The target is the RNA polymerase sigma-70 ECF-like HTH domain-containing protein from the Bacteroidota/Chlorobiota group, possibly just one domain of it: MTLEEALAQPSARLELLLDLDEALNRLGELDERLVQVVEYHFFAGLSQQEIADKLGVSVRTVRRDWIKAKAWLTRELRAYDPDPPNR

The starting binder is an antibody Fv: VH: EVQLVQSGAEVKKPGASVKVSCKASGYTFTNYDMYWVRQAPGQGLEWIGEIDPESLETNFNEKFKSRATLTVDTSTSTAYLELSSLRSEDTAVYYCARESVDHYWGQGTLVTVSS VL: DIQMTQSPSSLSASVGDRVTITCKASQNVISGRAWFQQKPGKAPKGLIYSTDILVSGVPSRFSGSGSGTDFTLTISSLQPEDFATYYCQQDSDDSDTFGQGTKVEIK

A model of the two together, with the target as the first chain:
């Protein structure tokens, strides 16, 4: 299941969004451009060309940034060790 | 497991064309760009270009843009690099790689261009 | 085009040594800085992407750093399997460019 598919799942969406927000904060400490690409994609719904225009870079750069951001976030969110269920 | 298996070595004369294949397995072929790089004997790495197997969009190093063609066959999960108007300086090992941070690479295809 | 210049071109080192390889870009590269390792007769292998993020499975003795035009790869304690050629790469414009390579040899 991809990150995009996981975010579409209603049953896990809120918890995943909170974990995503925390992971994006950590990613921003490493590479702010990657965070901008993710936020424009998921939350503003921009195309890669529109993101490229916003950031002043080529669409190829946006596509490659997206690949890196998605790989990093997928690893971070999979490495998240959730608490045992309470209820 | 991700695997990229390339076609065998080629010997060509100047002016000919070569077509190198790269058969992918172990992942969804259309989810990742296919990246092409070459390495002349004793030299460093040189990017040729990439293709998105879903949209068929391509990007090329300007050096190769007029002579290189990138295609895919999604039914066989195979990517192709065709290089035309070959010269002796095109002698190199040609690699395909799946575009990701981990970069899975083919084993390389030696193309020798000699008179 | 962004040009990438590595230094040194080659170096000799002993097991256990700290090794630093420098890469200089002809203009600023904010993200898209990567490092690759290649052994003779083998395809390259990714080590680091986005300047300082390790590829999965790469040992922690490898690290990357840098900003603007200058980036470094550091191997904190060289191991026998680390004798190889190392390439820097940028991919944050319309094309990829690689440095010319740094060969790390046994002293």
């Amino acid at each position: 299941m991809t990150l995009e598919e996981a975010l579409a799942q209603p049953s896990a969406r809120l918890e995943l969004l909170l974990d995503l927000d925390e992971a994006l904060n950590r990613l921003g400490e490493l590479d702010e451009r990657l965070v901008q690409v993710v936020e424009y994609h998921f939350f503003a719904g921009l195309s890669q060309q529109e993101i490229a225009d916003k950031l002043g870079v080529s669409v190829r750069t946006v596509r490659r940034d997206w690949i890196k951001a998605k790989a990093w976030l997928t690893r971070e969110l999979r490495a998240y060790d959730p608490d045992p269920p309470n209820r | 497991e991700v695997q990229l298996v390339q076609s065998g070595a080629e010997v060509k004369k100047p002016g000919a064309s070569v077509k190198v294949s790269c058969k992918a397995s172990g992942y969804t072929f259309t989810n990742y760009d296919m990246y092409w790089v070459r390495q002349a004997p004793g030299q460093g790495l040189e990017w040729i270009g990439e293709i998105d197997p879903e949209s068929l969009e391509t990007n090329f190093n300007e050096k190769f843009k007029s002579r290189a063609t990138l295609t895919v066959d999604t039914s066989t999960s195979t990517a192709y690099l065709e290089l035309s108007s070959l010269r002796s300086e095109d002698t190199a090992v040609y690699y395909c790689a799946r575009e990701s941070v981990d970069h899975y690479w083919g084993q390389g295809t030696l193309v020798t261009v000699s008179s | 085009d962004i040009q990438m210049t590595q230094s040194p071109s080659s170096l000799s080192a002993s097991v256990g040594d700290r090794v630093t390889i420098t890469c200089k870009a002809s203009q600023n590269v904010i993200s898209g800085r990567a490092w690759f390792q290649q052994k003779p007769g083998k395809a390259p292998k990714g080590l680091i992407y986005s300047t300082d993020i390790l590829v999965s499975g790469v040992p922690s003795r490898f690290s990357g750093s840098g900003s603007g035009t200058d980036f470094t790869l550091t191997i904190s304690s060289l191991q026998p399997e680390d004798f190889a050629t190392y390439y820097c790469q940028q991919d944050s414009d319309d094309s990829d460019t690689f440095g010319q390579g740094t060969k790390v040899e046994i002293k």

The site is largely helical and strongly basic. Arg60, Arg63, Arg64 and Lys68 lie among hydrophobic residues such as Leu30, Ile67, Ala71 and Trp72, with Asp31, Val57 and Ser58 in adjoining loops. Binder residues are marked HC (heavy chain) or LC (light chain), and unmarked residues are the target's. Numbering is sequential along each chain.

All structures and binding outcomes here are computed, and none is measured. Each candidate is built on the incumbent, the best design so far, and compared with it.

With HC E99M and LC D52T, predicted binding is unchanged. HC Glu99, in CDR-H3, forms a salt bridge with Arg64 and lies against Ile67, whereas methionine finds no lasting contact. LC position 52 only grazes Leu30 either way. The bridge seems dispensable, or its loss is offset. The starting design remains the incumbent.

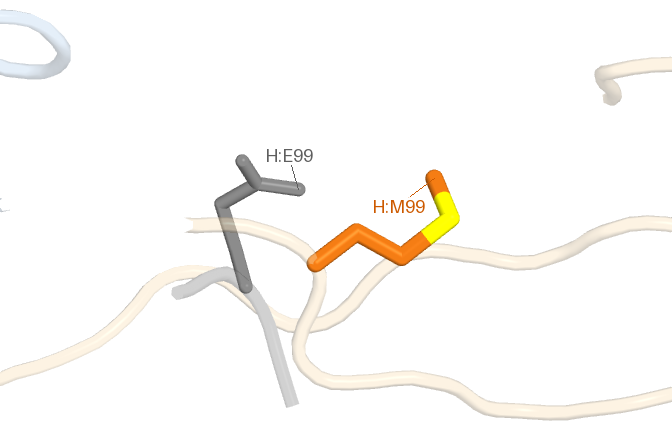
HC E99M, with the old binder laid onto the new pose and no target residue near enough to draw; close-ups show old side chains gray, new ones orange and target residues blue. These views use one predicted model apiece and draw its polar contacts as dashes; the discussion ignores those that don't recur across predictions.

HC D52Y with LC D94Y/S95R greatly reduces predicted binding. The replacements remove a carboxylate paired with Arg63 and another hydrogen-bonded to Ser58, and put a positive charge near Arg60. Charge repulsion is plausible, but the candidate has no reliable pose to show it.

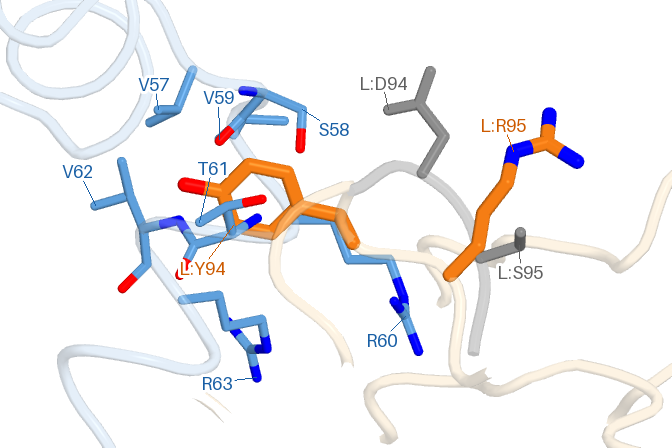
LC D94Y/S95R laid onto the earlier pose, beside the target stretch from Val57 to Arg63.

HC E99Q/V101T improves predicted binding. Glutamine stays against Arg64 and turns the salt bridge into a hydrogen bond. Threonine, similar in shape to valine, keeps the contacts with Lys68 and Ala71, while CDR-L3 gains hydrogen bonds to Ser58 and Arg60. Neutral polar groups may suit this patch, though neither replacement is tested alone. This becomes the incumbent.

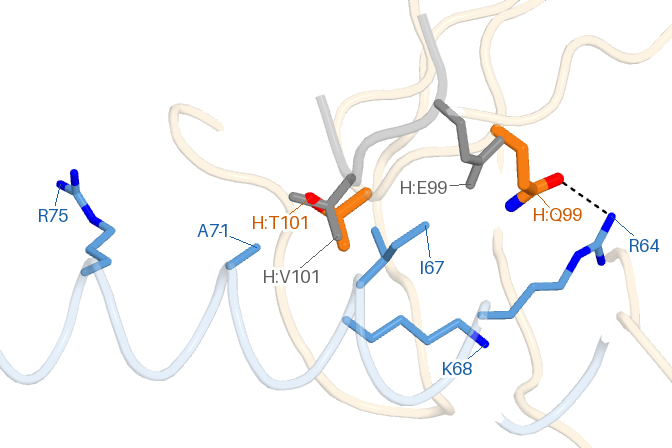
HC E99Q/V101T with Arg64, Ile67, Lys68 and Ala71.

For HC N59Y with LC D93F, predicted binding is reduced. The tyrosine makes fuller contact with Arg60 than asparagine does. However, LC Asp93 in CDR-L3 hydrogen-bonds to Ser58 and Thr61, which a phenylalanine side chain cannot do. Only a backbone bond to Arg60 is left at that position and the pose shifts, so the lost polar network is the likelier cause.

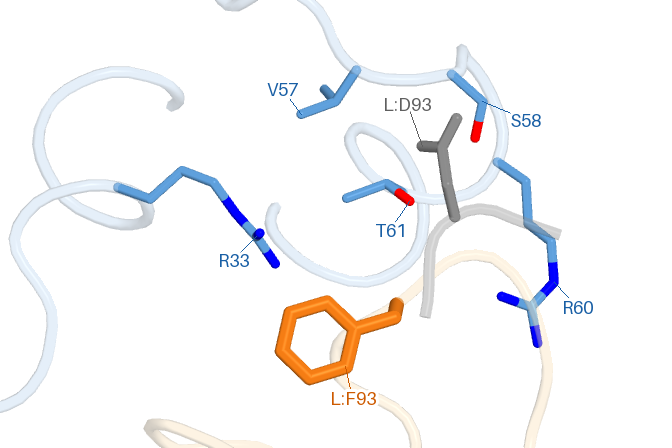
LC D93F near Val57, Ser58, Arg60 and Thr61.

Pairing HC D52Y with LC I53F improves predicted binding. In CDR-H2, tyrosine rests against Arg63, and HC Glu57 takes over the salt bridge that aspartate gives up. In CDR-L2, phenylalanine meets Leu30 and Trp72 as isoleucine does, perhaps with a broader hydrophobic surface. Both are carried forward. Since HC Tyr52 is tolerated here, its earlier LC partners, D94Y/S95R, probably account for that candidate's drop.

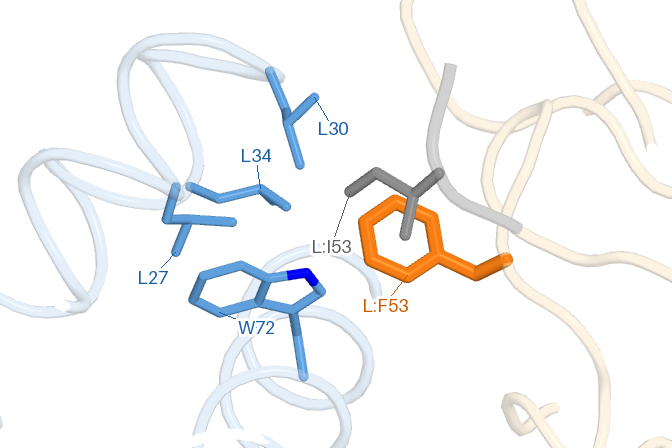
LC I53F beside Leu30, Leu34 and Trp72.

LC G32H/F53R reduces predicted binding. Where glycine in CDR-L1 hardly reaches Lys68, histidine hydrogen-bonds to Asp65 and Lys68. The arginine pairs with Glu76 and keeps Trp72 but loses Leu30. The pose moves, and LC Ile30 loses its backbone bond to Arg33. The new polar contacts apparently do not repay the disturbance.

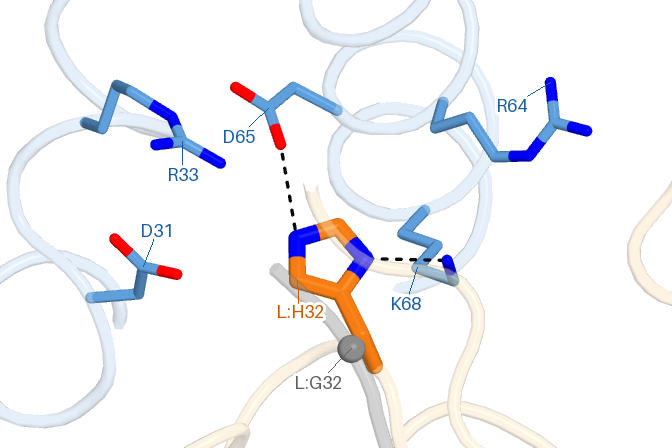
LC G32H with Arg64, Asp65 and Lys68.

Under HC D102E with LC I30L/G32L, predicted binding is sharply reduced. LC Leu30 trades the backbone bond to Arg33 for contact with Leu30, Asp31 and Leu34. Neither LC Leu32 nor HC Glu102 engages the target steadily. The binder repositions and LC Phe53 leaves Leu30, possibly because replacing glycine with a bulky residue reshapes CDR-L1.

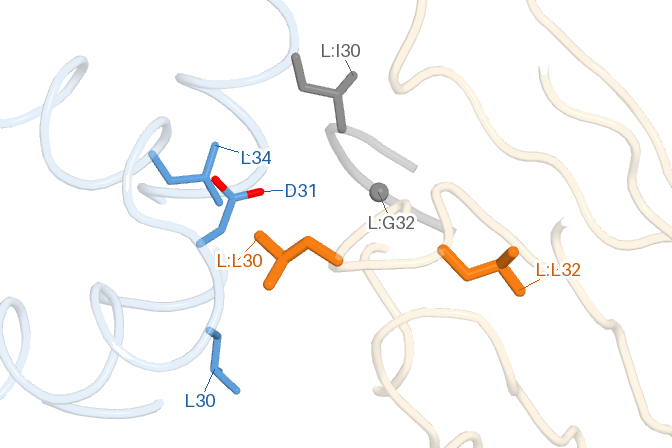
LC I30L/G32L near Leu30, Asp31 and Leu34, with the old binder laid onto the new pose.

HC E57D/S100N leaves predicted binding reduced. Aspartate is one methylene shorter than glutamate and no longer bridges to Arg63, while HC position 100 just brushes Ile67 before and after. LC contacts with Arg33 and Val57 also go, so the drop cannot be pinned on the bridge.

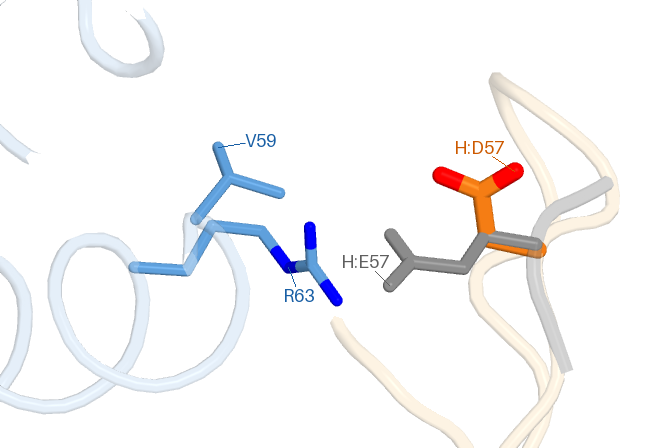
HC E57D with Val59 and Arg63.

With HC D102R and LC G32Q, predicted binding is reduced. Glutamine adds a hydrogen bond to Asp65 and leans on Lys68, and HC position 102 stays out of steady contact. The contacts do not explain the result. Extra positive charge facing a basic target may hurt, as may losing the backbone freedom of LC Gly32.

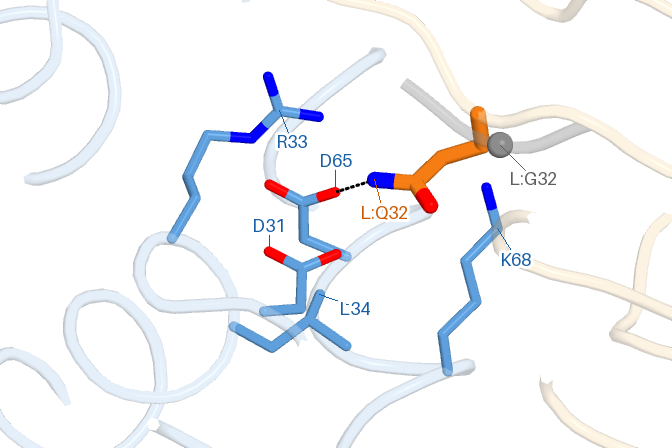
LC G32Q near Asp31, Asp65 and Lys68.

HC E50D with LC D96Y reduces predicted binding by a wide margin. Both original residues form salt bridges with Arg60 and Arg64. The shorter HC Asp50 keeps its pair, but LC Tyr96 holds neither arginine and the pose shifts. That points to the missing CDR-L3 carboxylate as the main cost.

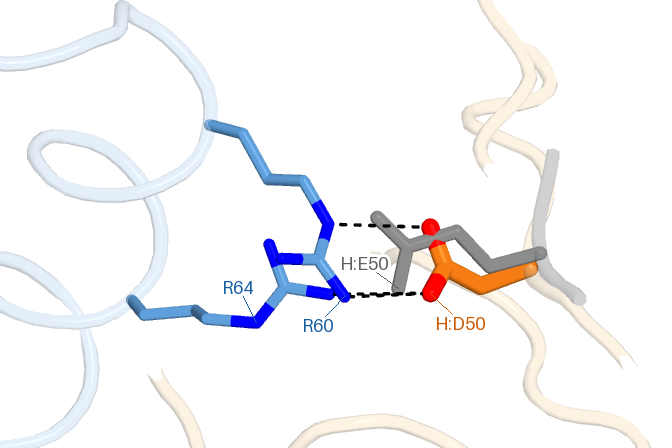
HC E50D with Arg60 and Arg64.

After HC Y52A/Y104D, predicted binding is greatly reduced. Alanine removes the ring that covers Arg63. HC Tyr104 has no stable target contact, but may support CDR-H3 from within the antibody. No dependable pose emerges, so both explanations are tentative.

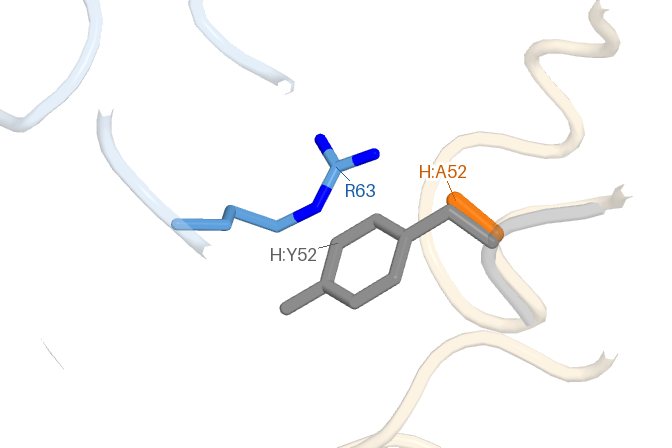
HC Y52A laid onto the earlier pose, beside Arg63.

HC E57W/T101Q brings a steep reduction in predicted binding. Tryptophan replaces a charged partner of Arg63, and glutamine lengthens a compact side chain lying against Ile67, Lys68 and Ala71. Either could crowd the interface, but the complex is modelled too uncertainly to tell.

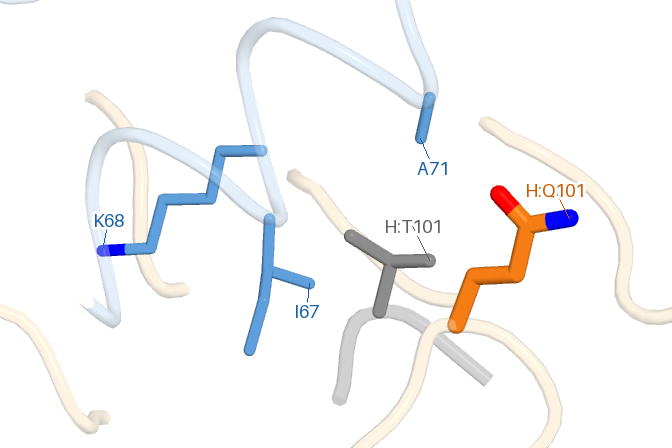
HC T101Q with Ile67, Lys68 and Ala71.

With LC I30G/R33V/S92Y, predicted binding is improved. The pose shifts, and the backbone bond to Arg33 passes from LC position 30 to LC Tyr92, which also lies against that arginine. The serine it replaces bonded to Arg60 instead. LC Gly30 makes only glancing contact, and LC Ser31 now hydrogen-bonds to Asp31. LC position 33 has no steady contact either way, though valine removes a positive charge. The three may work together to reseat the light chain, and all enter the incumbent.

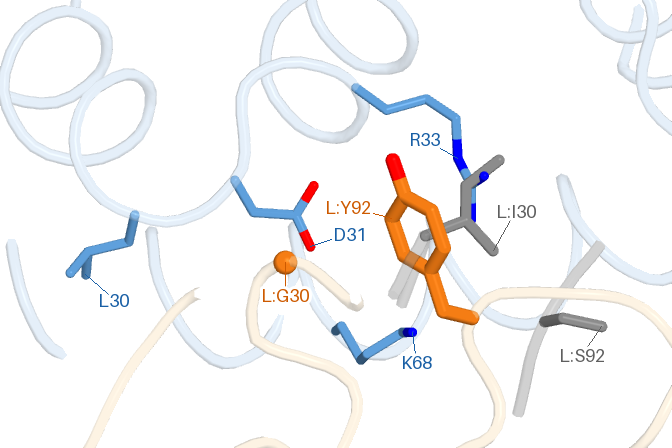
LC I30G/S92Y near Leu30, Asp31, Arg33 and Lys68, with the old binder laid onto the new pose.

HC Y52D with LC Y92L/S95P strongly reduces predicted binding. Aspartate regains its salt bridge to Arg63 at the price of the ring. Leucine still touches Arg33 but lacks the backbone bond, and LC Asp94 loses its hydrogen bonds to Ser58 and Thr61. The neighboring proline may distort CDR-L3, although the three effects cannot be separated.

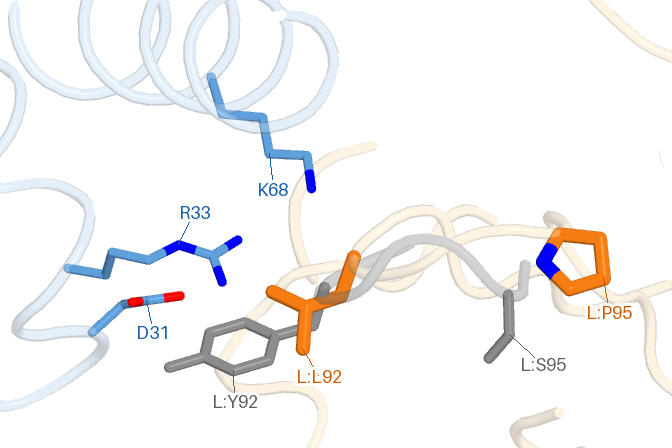
LC Y92L/S95P with Asp31, Arg33 and Lys68.

For LC S31T/F53Y, predicted binding is unchanged. Threonine keeps serine's hydrogen bonds to Asp31 and adds close contact with Leu30 and Asp31. LC Phe53 by now covers Ala71, Trp72 and Arg75, of which tyrosine retains only Ala71. A gain and a loss may cancel, and the incumbent stays.

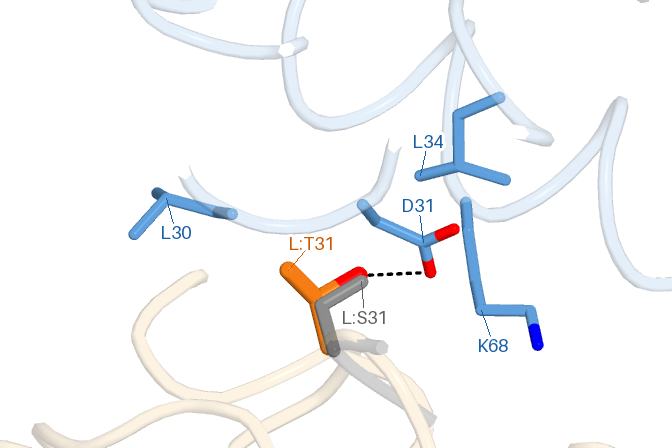
LC S31T with Leu30, Asp31, Leu34 and Lys68.

HC Y52H/E57G leaves predicted binding about level. Histidine lies against Arg63 as tyrosine does, while glycine gives up the salt bridge. With a ring still on this arginine, the bridge from HC position 57 appears optional. Neither replacement is kept.

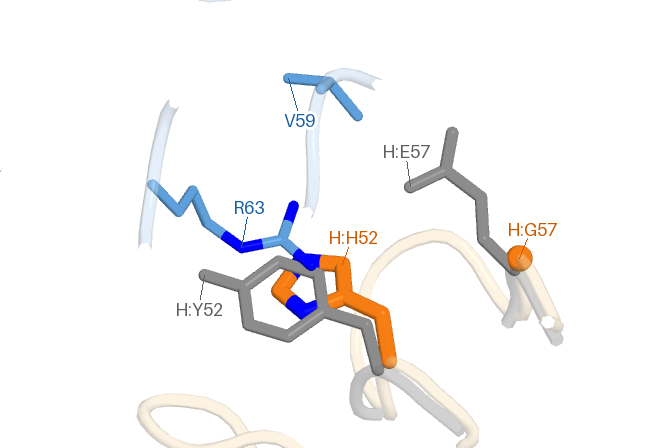
HC Y52H/E57G beside Val59 and Arg63.

Combining HC E50D with LC S31T improves predicted binding. HC Asp50 keeps the bridge to Arg60 and releases Arg64, which LC Asp96 still holds. Threonine again adds contact with Leu30 and Asp31, this time with LC Phe53 in place. HC Tyr35 also reaches Arg60 and HC Glu57 reaches Val59, suggesting a snugger fit. Both replacements are kept, and the credit is shared.

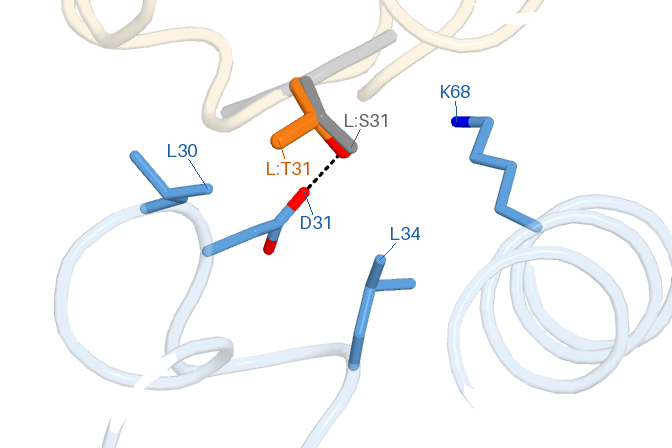
LC S31T near Leu30, Asp31, Leu34 and Lys68.

This candidate is the best overall, with a confidently modelled interface and predicted binding greatly improved over the start. It carries HC E50D/D52Y/E99Q/V101T and LC I30G/S31T/R33V/I53F/S92Y.

Its sequence is: VH: EVQLVQSGAEVKKPGASVKVSCKASGYTFTNYDMYWVRQAPGQGLEWIGDIYPESLETNFNEKFKSRATLTVDTSTSTAYLELSSLRSEDTAVYYCARQSTDHYWGQGTLVTVSS VL: DIQMTQSPSSLSASVGDRVTITCKASQNVGTGVAWFQQKPGKAPKGLIYSTDFLVSGVPSRFSGSGSGTDFTLTISSLQPEDFATYYCQQDYDDSDTFGQGTKVEIK

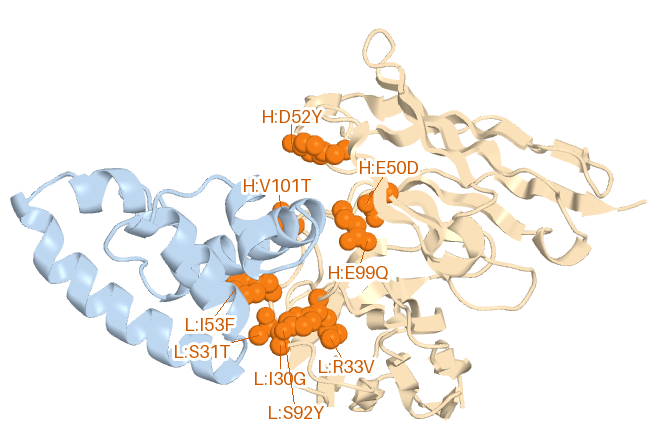
The whole final complex, with the target pale blue, the binder pale orange and side chains that differ from the start as orange spheres.

For this target, the predictions favor carboxylates around the basic core: HC Asp50 and LC Asp96 at Arg60, LC Asp96 also at Arg64, HC Asp33 at Arg63 and LC Asp91 at Lys68. They favor rings at the edges, with tyrosine or histidine at HC position 52 on Arg63, LC Tyr92 on Arg33, and LC Phe53 on Ala71, Trp72 and Arg75. Small polar side chains suit the target's loops, with LC Thr31 at Asp31 and LC Asp94 at Ser58 and Thr61. HC position 99 seems not to need a charge.

The changes to avoid, each seen only alongside other replacements, are aromatics in place of LC Asp93, LC Asp94 or LC Asp96, larger residues at LC Gly32, proline at LC position 95, loss of the ring at HC position 52, and added arginines. Extra contacts alone do not ensure better predicted binding.